Mutating a minibinder against bacterial S-adenosylhomocysteine hydrolase

A leucine on a loop of bacterial S-adenosylhomocysteine hydrolase stands out at this site: with the proline beside it, it forms a nonpolar patch that touches two helices of a 66-residue minibinder. All structures and outcomes here are model predictions, and none comes from an experiment.

Target sequence: MNRRETMEERVRLRIARSKSDVFLRGDFENIGGYDQIGRVLRGLVRKDELLKVGYGLYAKTDVSPLSGKIIPRVSLPEIAGQTLRKLKVRQVISDAERAYNEGGSTQVPTGRVIAVEGRISRKIGYDGKYVTFERA

Starting binder: MKKKKLEFQLSEAFKVILERKSPESVSEFIDYLNKKGFKSKEEKKKILDIARRLYDDFESIVKEEE

Folding the sequences together gives this model.
Amino acid sequence: MNRRETMEERVRLRIARSKSDVFLRGDFENIGGYDQIGRVLRGLVRKDELLKVGYGLYAKTDVSPLSGKIIPRVSLPEIAGQTLRKLKVRQVISDAERAYNEGGSTQVPTGRVIAVEGRISRKIGYDGKYVTFERA
Amino acid sequence: MKKKKLEFQLSEAFKVILERKSPESVSEFIDYLNKKGFKSKEEKKKILDIARRLYDDFESIVKEEE
Repeated sequence: MNRRETMEERVRLRIARSKSDVFLRGDFENIGGYDQIGRVLRGLVRKDELLKVGYGLYAKTDVSPLSGKIIPRVSLPEIAGQTLRKLKVRQVISDAERAYNEGGSTQVPTGRVIAVEGRISRKIGYDGKYVTFERA
Repeated sequence: MKKKKLEFQLSEAFKVILERKSPESVSEFIDYLNKKGFKSKEEKKKILDIARRLYDDFESIVKEEE
């Protein structure tokens, strides 16, 4: 290697190597300072390499085979689930999921209503579409 | 089945459903996939996530056309 990697290159590499599809700004704290990482992440959003899906929350992107637009690489329910795990907020089975799993409903839950124990105030979504959190 | 090939197949099915402009048709298709016998829980989760991701995008397309 003939030169040092830039902060952006180091962030990009960590994103590429991660098994997570979502990232908090704090996930890069050992690469650079808080404000520097914020600027890098906003730059990656401008380049369509990330999509902002909440306050300080970013998702890996892909090109939709349906619309051709840049969309998250995983669904909104999966984004929310991974985020809850990072924030240590417990997710539980919603009433709708329980009814479906028990054979009482034929309608598949969309996954956009997520039951949690405790509080979460972070709004998670993109393009006007959001997850709804319900307290268990 | 590779993620890209499966995603392409699902997107082609969703394009047919788009002509109906009915979110219920997409939900019924996801339900069909959920009830279909898969070899593993991992495969089922992957397929459902792809379908739900495309469903998220489908909503935007329908609203823009109105």

Binder helices 1 and 3 meet that patch, target Pro65 and Leu66. Helix 3 also runs past target Ser75, Leu76 and Arg112, while helix 2 touches target Tyr100 and Val108. Every mutation is in the binder.

Design 1. When Ser11Arg/Leu54Glu/Glu64Tyr is applied, predicted contact with the target weakens sharply. Binder Ser11 and Leu54 originally rest against target Pro65, and Glu64 pairs with target Lys69. The variant cannot be placed reliably. Putting charges beside a nonpolar proline is a plausible cost.

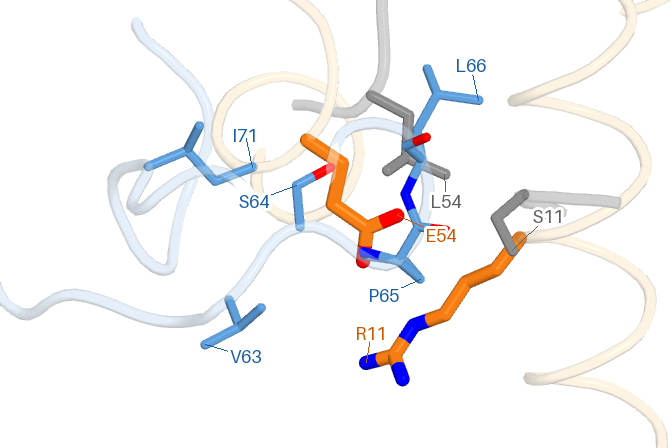
Leu54Glu and Ser11Arg are overlaid on the earlier pose near target Pro65 and Leu66, with old side chains gray, new ones orange and target residues blue. Dashes in these pictures mark polar contacts in a single prediction; the discussion ignores those that don't recur across predictions.

Design 2. The Lys45Arg/Glu59Trp variant is predicted to lose affinity for the target. Binder Lys45 only grazes target Glu78, whereas Glu59 forms a salt bridge with target Arg112. The new contacts are uncertain, but neutral tryptophan cannot keep that charge pair, which may explain the loss.

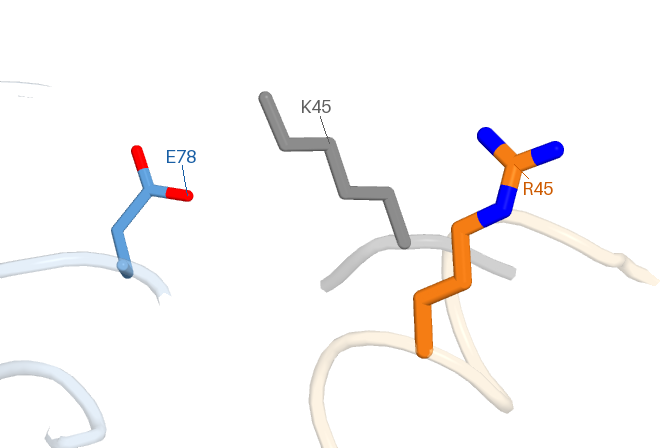
Lys45Arg is overlaid on the earlier pose beside target Glu78.

Design 3. If the binder is given Ser25Glu/Asp49Asn, it is expected to bind the target worse. Binder Ser25 has no lasting contact, while Asp49 hydrogen-bonds to the side chain and backbone of target Ser75. No dependable pose emerges; perhaps an amide accepts those bonds less well than a carboxylate.

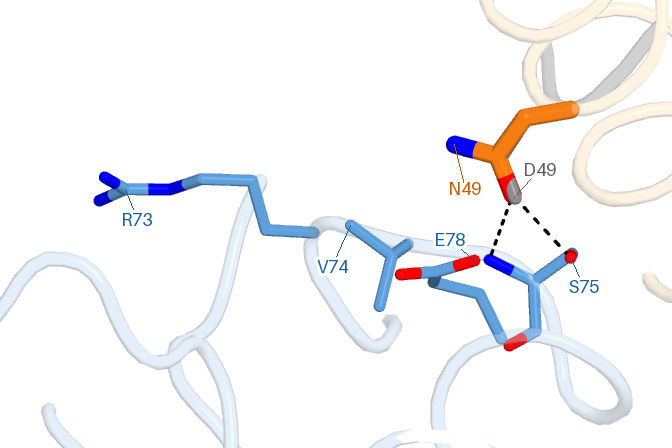
Asp49Asn appears with target Val74, Ser75 and Glu78.

Design 4. Introduced into the best design so far, Arg52Lys/Glu64Asp produces no net change in predicted binding. Binder Arg52's hydrogen bond to the target Pro109 backbone and Glu64's salt bridge to target Lys69 fade to glancing contacts with the shorter side chains. Neither bond appears essential. The starting binder stays in place.

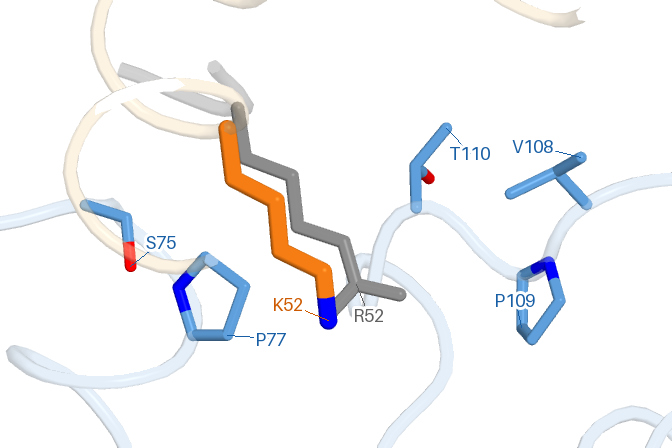
Arg52Lys appears with target Ser75, Pro109 and Thr110.

Design 5. With Asp49Leu/Leu54Val, the modelled complex seems far more loosely bound. Leucine at binder position 49 cannot supply the side-chain hydrogen bonds to target Ser75, and valine at 54 may fall short of target Pro65. Without a trustworthy pose, either explanation remains an inference.

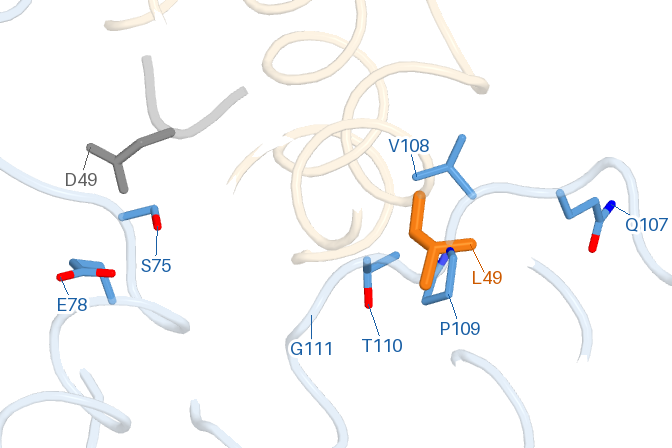
Asp49Leu is overlaid on the earlier pose near target Ser75, Glu78 and Pro109.

Design 6. With Lys15Phe/Asp57His/Glu64Trp, the predicted association with the target deteriorates. Beforehand, binder Lys15 lies against target Leu66, Asp57 hydrogen-bonds to target Ser64 and Ser67, and Glu64 pairs with target Lys69. The new arrangement is unresolved, though bulky rings may fit these polar partners poorly.

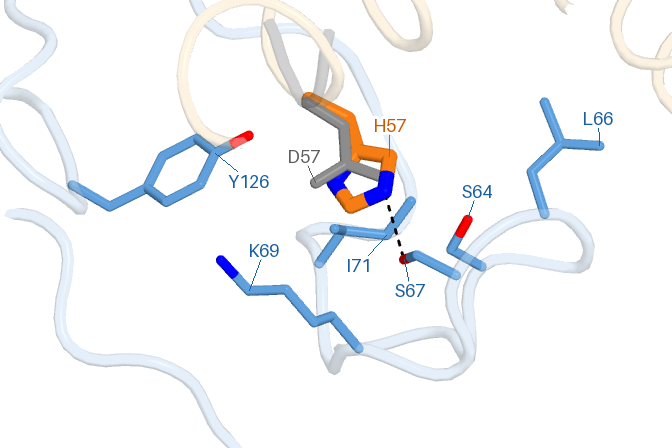
Asp57His appears with target Ser64, Leu66 and Ser67.

Design 7. When Arg52Phe/Arg53Phe is applied, contact with the target is expected to weaken greatly. Binder Arg52 originally bonds to the backbone of target Pro109. Binder Arg53 lies along target Ile71, Val74 and Ser75 and bonds to the Pro72 and Arg73 backbone. Phenyl rings cannot donate such hydrogen bonds, which may be why no convincing pose forms.

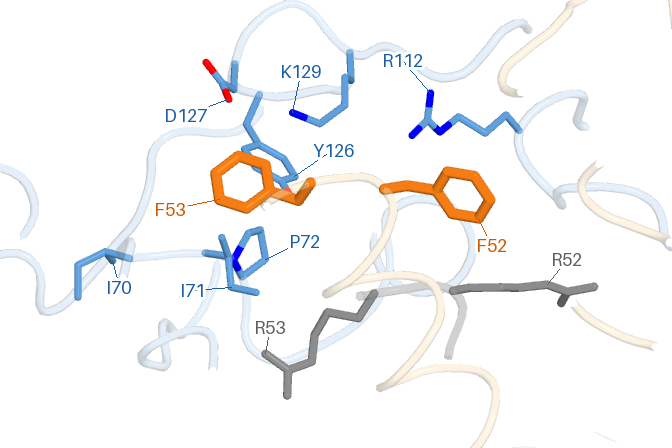
Arg52Phe and Arg53Phe are overlaid on the earlier pose, with target Ile71, Pro72 and Arg112.

Design 8. The Glu7Val/Asp56Val variant is computed to lose affinity. Replacing binder Glu7 removes a like charge near target Asp62, but replacing Asp56 removes the carboxylate that engages target Arg112 and the Leu76 backbone. That loss may outweigh any relief, although the variant's placement is uncertain.

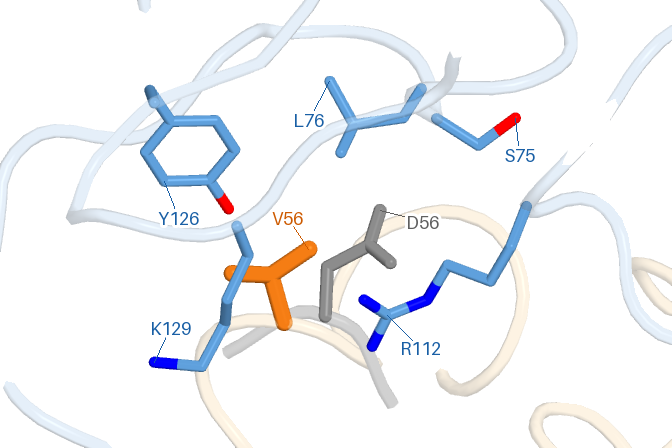
Asp56Val appears with target Leu76, Arg112 and Tyr126.

Design 9. If the binder is given Lys15Ile/Asp49Ala, it is predicted to bind worse. Binder Lys15 normally touches target Leu66, and what isoleucine does there is unresolved. Alanine has no side-chain acceptor for target Ser75, again suggesting that binder Asp49 matters.

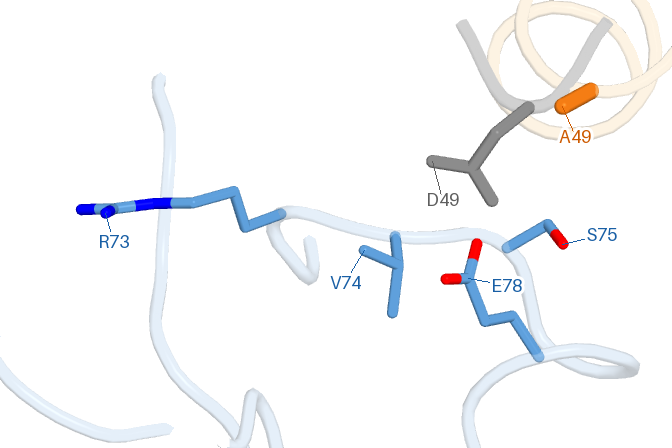
Asp49Ala appears with target Val74, Ser75 and Glu78.

Design 10. Introduced into the best design so far, still the starting binder, Lys3Arg/Glu28Arg/Arg52Tyr produces a gain in predicted binding. Binder Arg3 turns a faint contact with target Arg73 into a backbone hydrogen bond. Binder Tyr52 keeps the bond to target Pro109 and adds packing against Thr110, plausibly because tyrosine combines a donor with a broad ring. Binder position 28 has no stable contact before or after, and Arg53 loses its bond to target Pro72. No mutation earns sole credit, and all three carry forward.

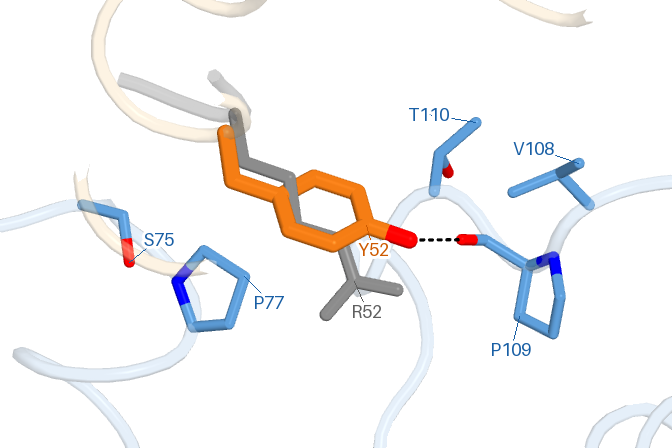
Arg52Tyr appears with target Pro77, Pro109 and Thr110.

Design 11. With Asn34Asp/Tyr52His/Leu54Pro, the modelled complex seems much more loosely bound. The replaced binder residues touch target Tyr100, Thr110 and Pro65, respectively, and their successors cannot be located with confidence. Proline lacks a backbone amide hydrogen and may distort helix 3, which carries much of the interface.

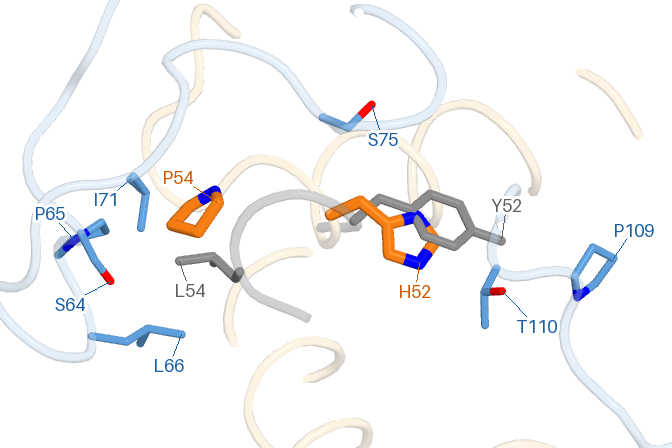
Tyr52His and Leu54Pro appear with target Pro65, Pro109 and Thr110.

Design 12. With Ala13Gly/Phe29Tyr, the computed association seems to deteriorate. Neither position steadily touches the target in either form, so direct contacts offer no explanation. Elsewhere, binder Arg3 loses its bond to target Arg73 and Ser11 leaves target Pro65, possibly because glycine loosens helix 1.

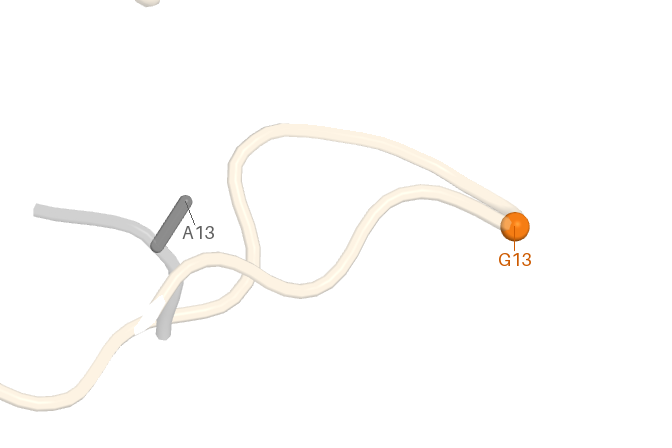
Ala13Gly is shown with the old binder overlaid on the new pose and no target residue near enough to draw.

Design 13. When Asp56Glu/Phe58Val is applied, predicted contact with the target strengthens. Binder Glu56 keeps the hydrogen bond to the target Leu76 backbone and gives up the salt bridge to target Arg112. It gains packing against target Ser75 and Tyr126 and a hydrogen bond to that tyrosine, probably through its longer reach. Binder position 58 only brushes target Leu66 either way, but binder Leu54 and Asp57 now settle against that leucine. The two effects are not separated, and both mutations carry forward.

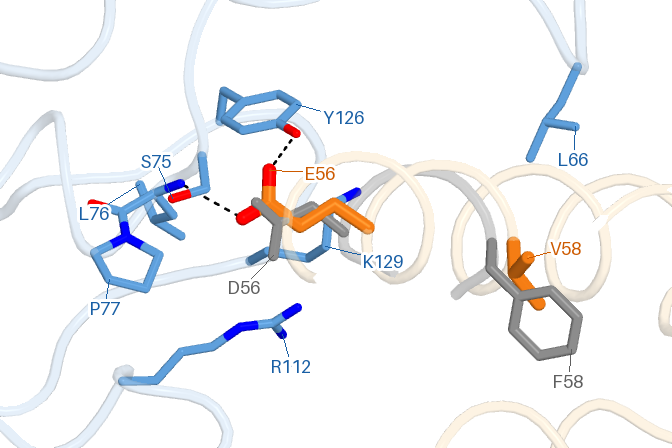
Asp56Glu and Phe58Val appear with target Leu66, Leu76 and Tyr126.

Design 14. The Ser11Leu/Asp31Met variant is expected to lose affinity. Binder Met31 still touches target Val108 but lacks aspartate's hydrogen bond to target Tyr100. Binder position 11 shifts from target Pro65 to Leu66, while binder Phe14 and Lys15 lose their hold on that leucine. The larger side chain may crowd its neighbours away.

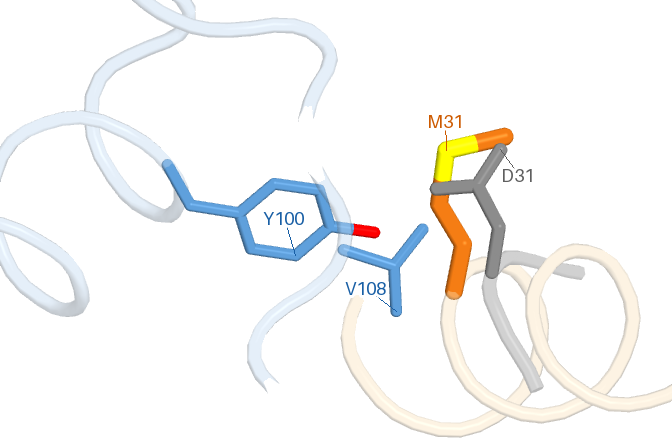
Asp31Met appears with target Tyr100 and Val108.

Design 15. If the binder is given Glu7Asp/Asp49Lys, it is predicted to bind far worse. Binder Asp7 no longer sits near the like charge of target Asp62, and Lys49 gains a salt bridge to target Glu78. However, position 49 loses its hydrogen bonds to target Ser75, and binder Arg3 and Lys4 lose their links to target Arg73 and Asp62. The new charge pair appears to be poor compensation.

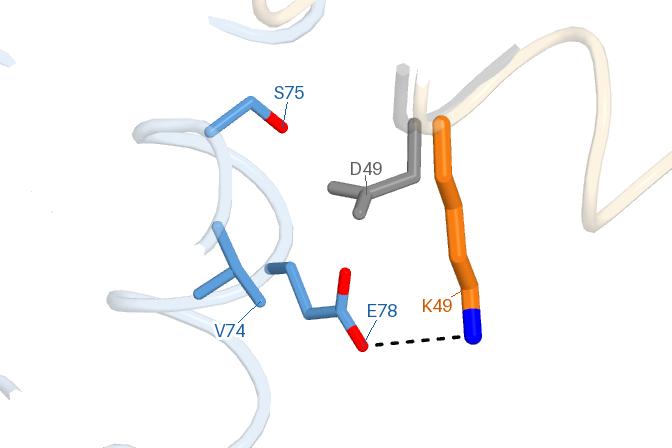
Asp49Lys appears with target Val74, Ser75 and Glu78.

Design 16. Introduced into the best design so far, Phe14Met/Glu59Ile produces a large loss in computed binding. Binder Met14 retains phenylalanine's contact with target Leu66. Binder Ile59 gives up the salt bridge to target Arg112 and the packing against Lys129, making it the likelier cause, though it is not tested alone.

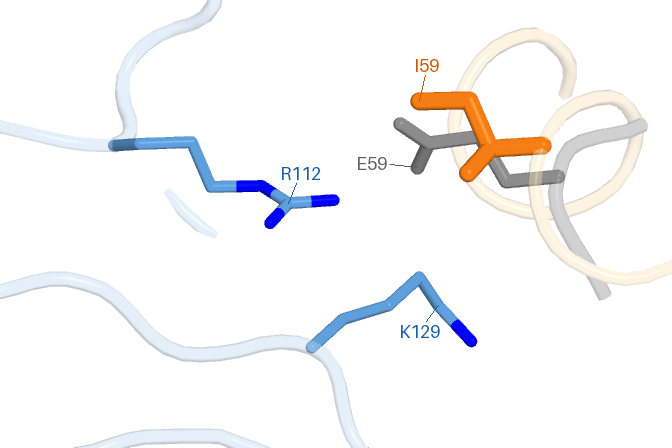
Glu59Ile appears with target Arg112 and Lys129.

Design 17. With Asn34Lys/Tyr55Lys, the modelled complex seems more tightly bound. Binder Lys34 rests on target Tyr100, as asparagine does. Binder Lys55 replaces a marginal contact with a like charge near target Arg112, normally unfavorable. Binder Glu7 gains contact with target Pro65, while Ile30 leaves target Val108. These contacts do not explain the gain. Both mutations carry forward.

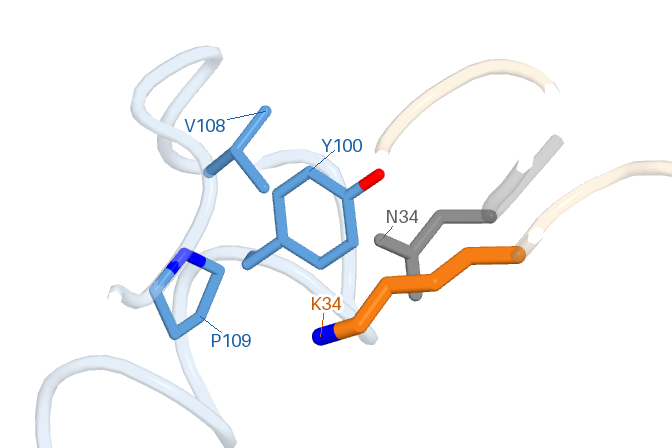
Asn34Lys appears with target Tyr100, Val108 and Pro109.

Design 18. With Leu6Ile/Pro23Leu/Ile50Leu, the predicted association deteriorates severely. None of these positions has a persistent target contact before or after, yet binder Tyr52 loses its bond to target Pro109. Altered packing within the binder may be responsible, but the size of the loss is unexplained.

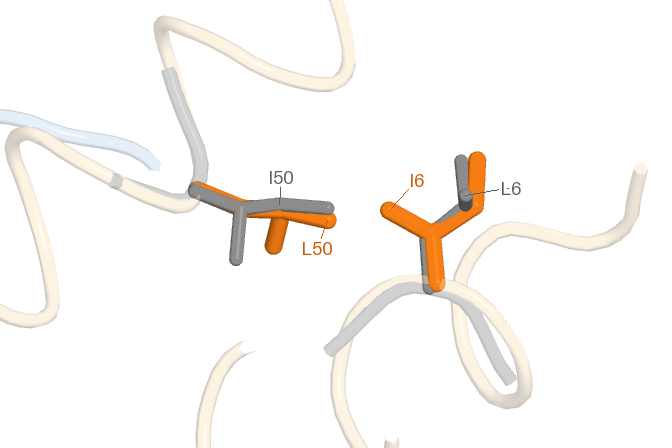
Leu6Ile and Ile50Leu are shown with the old binder overlaid on the new pose and no target residue within drawing range.

Design 19. When Ser11Met/Lys45Arg/Glu59Asp is applied, contact with the target is expected to weaken sharply. In the best design so far, binder Ser11 touches target Pro65, while Lys45 and Glu59 form salt bridges with target Glu78 and Arg112. The variant conserves charge but has no reliable pose, suggesting that bulk or reach matters.

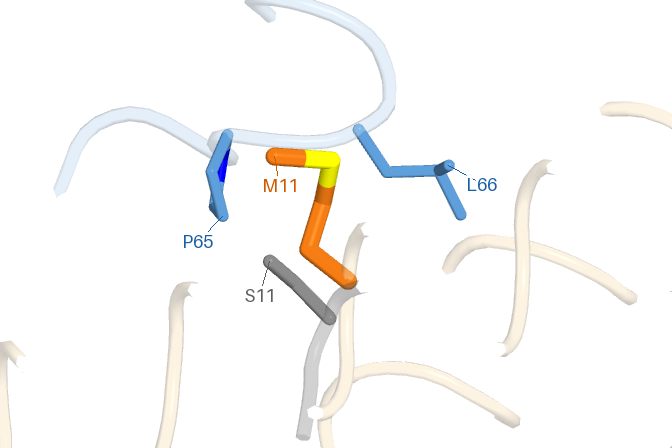
Ser11Met appears with target Pro65 and Leu66.

The best design overall is design 17, predicted to bind far better than the start. It carries Lys3Arg/Glu28Arg/Asn34Lys/Arg52Tyr/Tyr55Lys/Asp56Glu/Phe58Val.

Final binder: MKRKKLEFQLSEAFKVILERKSPESVSRFIDYLKKKGFKSKEEKKKILDIAYRLKEDVESIVKEEE

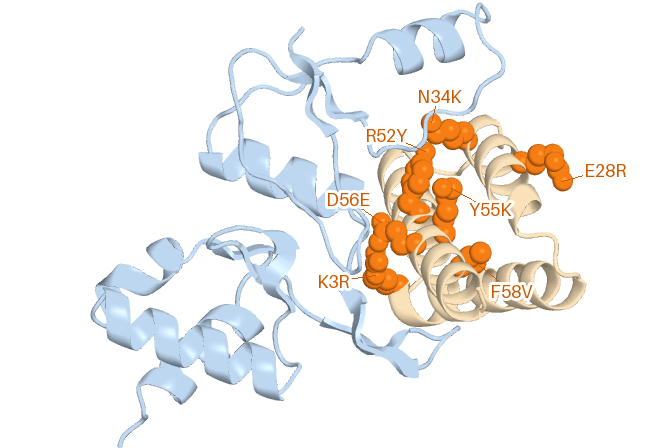
The whole final complex shows the target in pale blue, the binder in pale orange and the mutated side chains as orange spheres.

The predictions favor a helix 3 with well-placed hydrogen-bonding groups. Its acids are Asp49 for target Ser75, Glu56 for target Leu76 and Tyr126, Asp57 for target Ser64, and Glu59 for target Arg112. Donors meet the target's backbone: binder Tyr52 at target Pro109, and binder Arg53, with Arg3 from helix 1, at target Arg73. Around target Pro65 and Leu66, the favored binder keeps a small Ser11 and nonpolar Phe14 and Leu54. On helix 2, Asp31 and Lys34 meet target Tyr100.

The predictions disfavor replacing binder Asp49 or Glu59, enlarging position 11, exchanging Leu54 for a charged, shorter or helix-breaking residue, and assuming that positions away from the interface are free to change. Because the mutations always come in groups, each single-position preference remains an inference.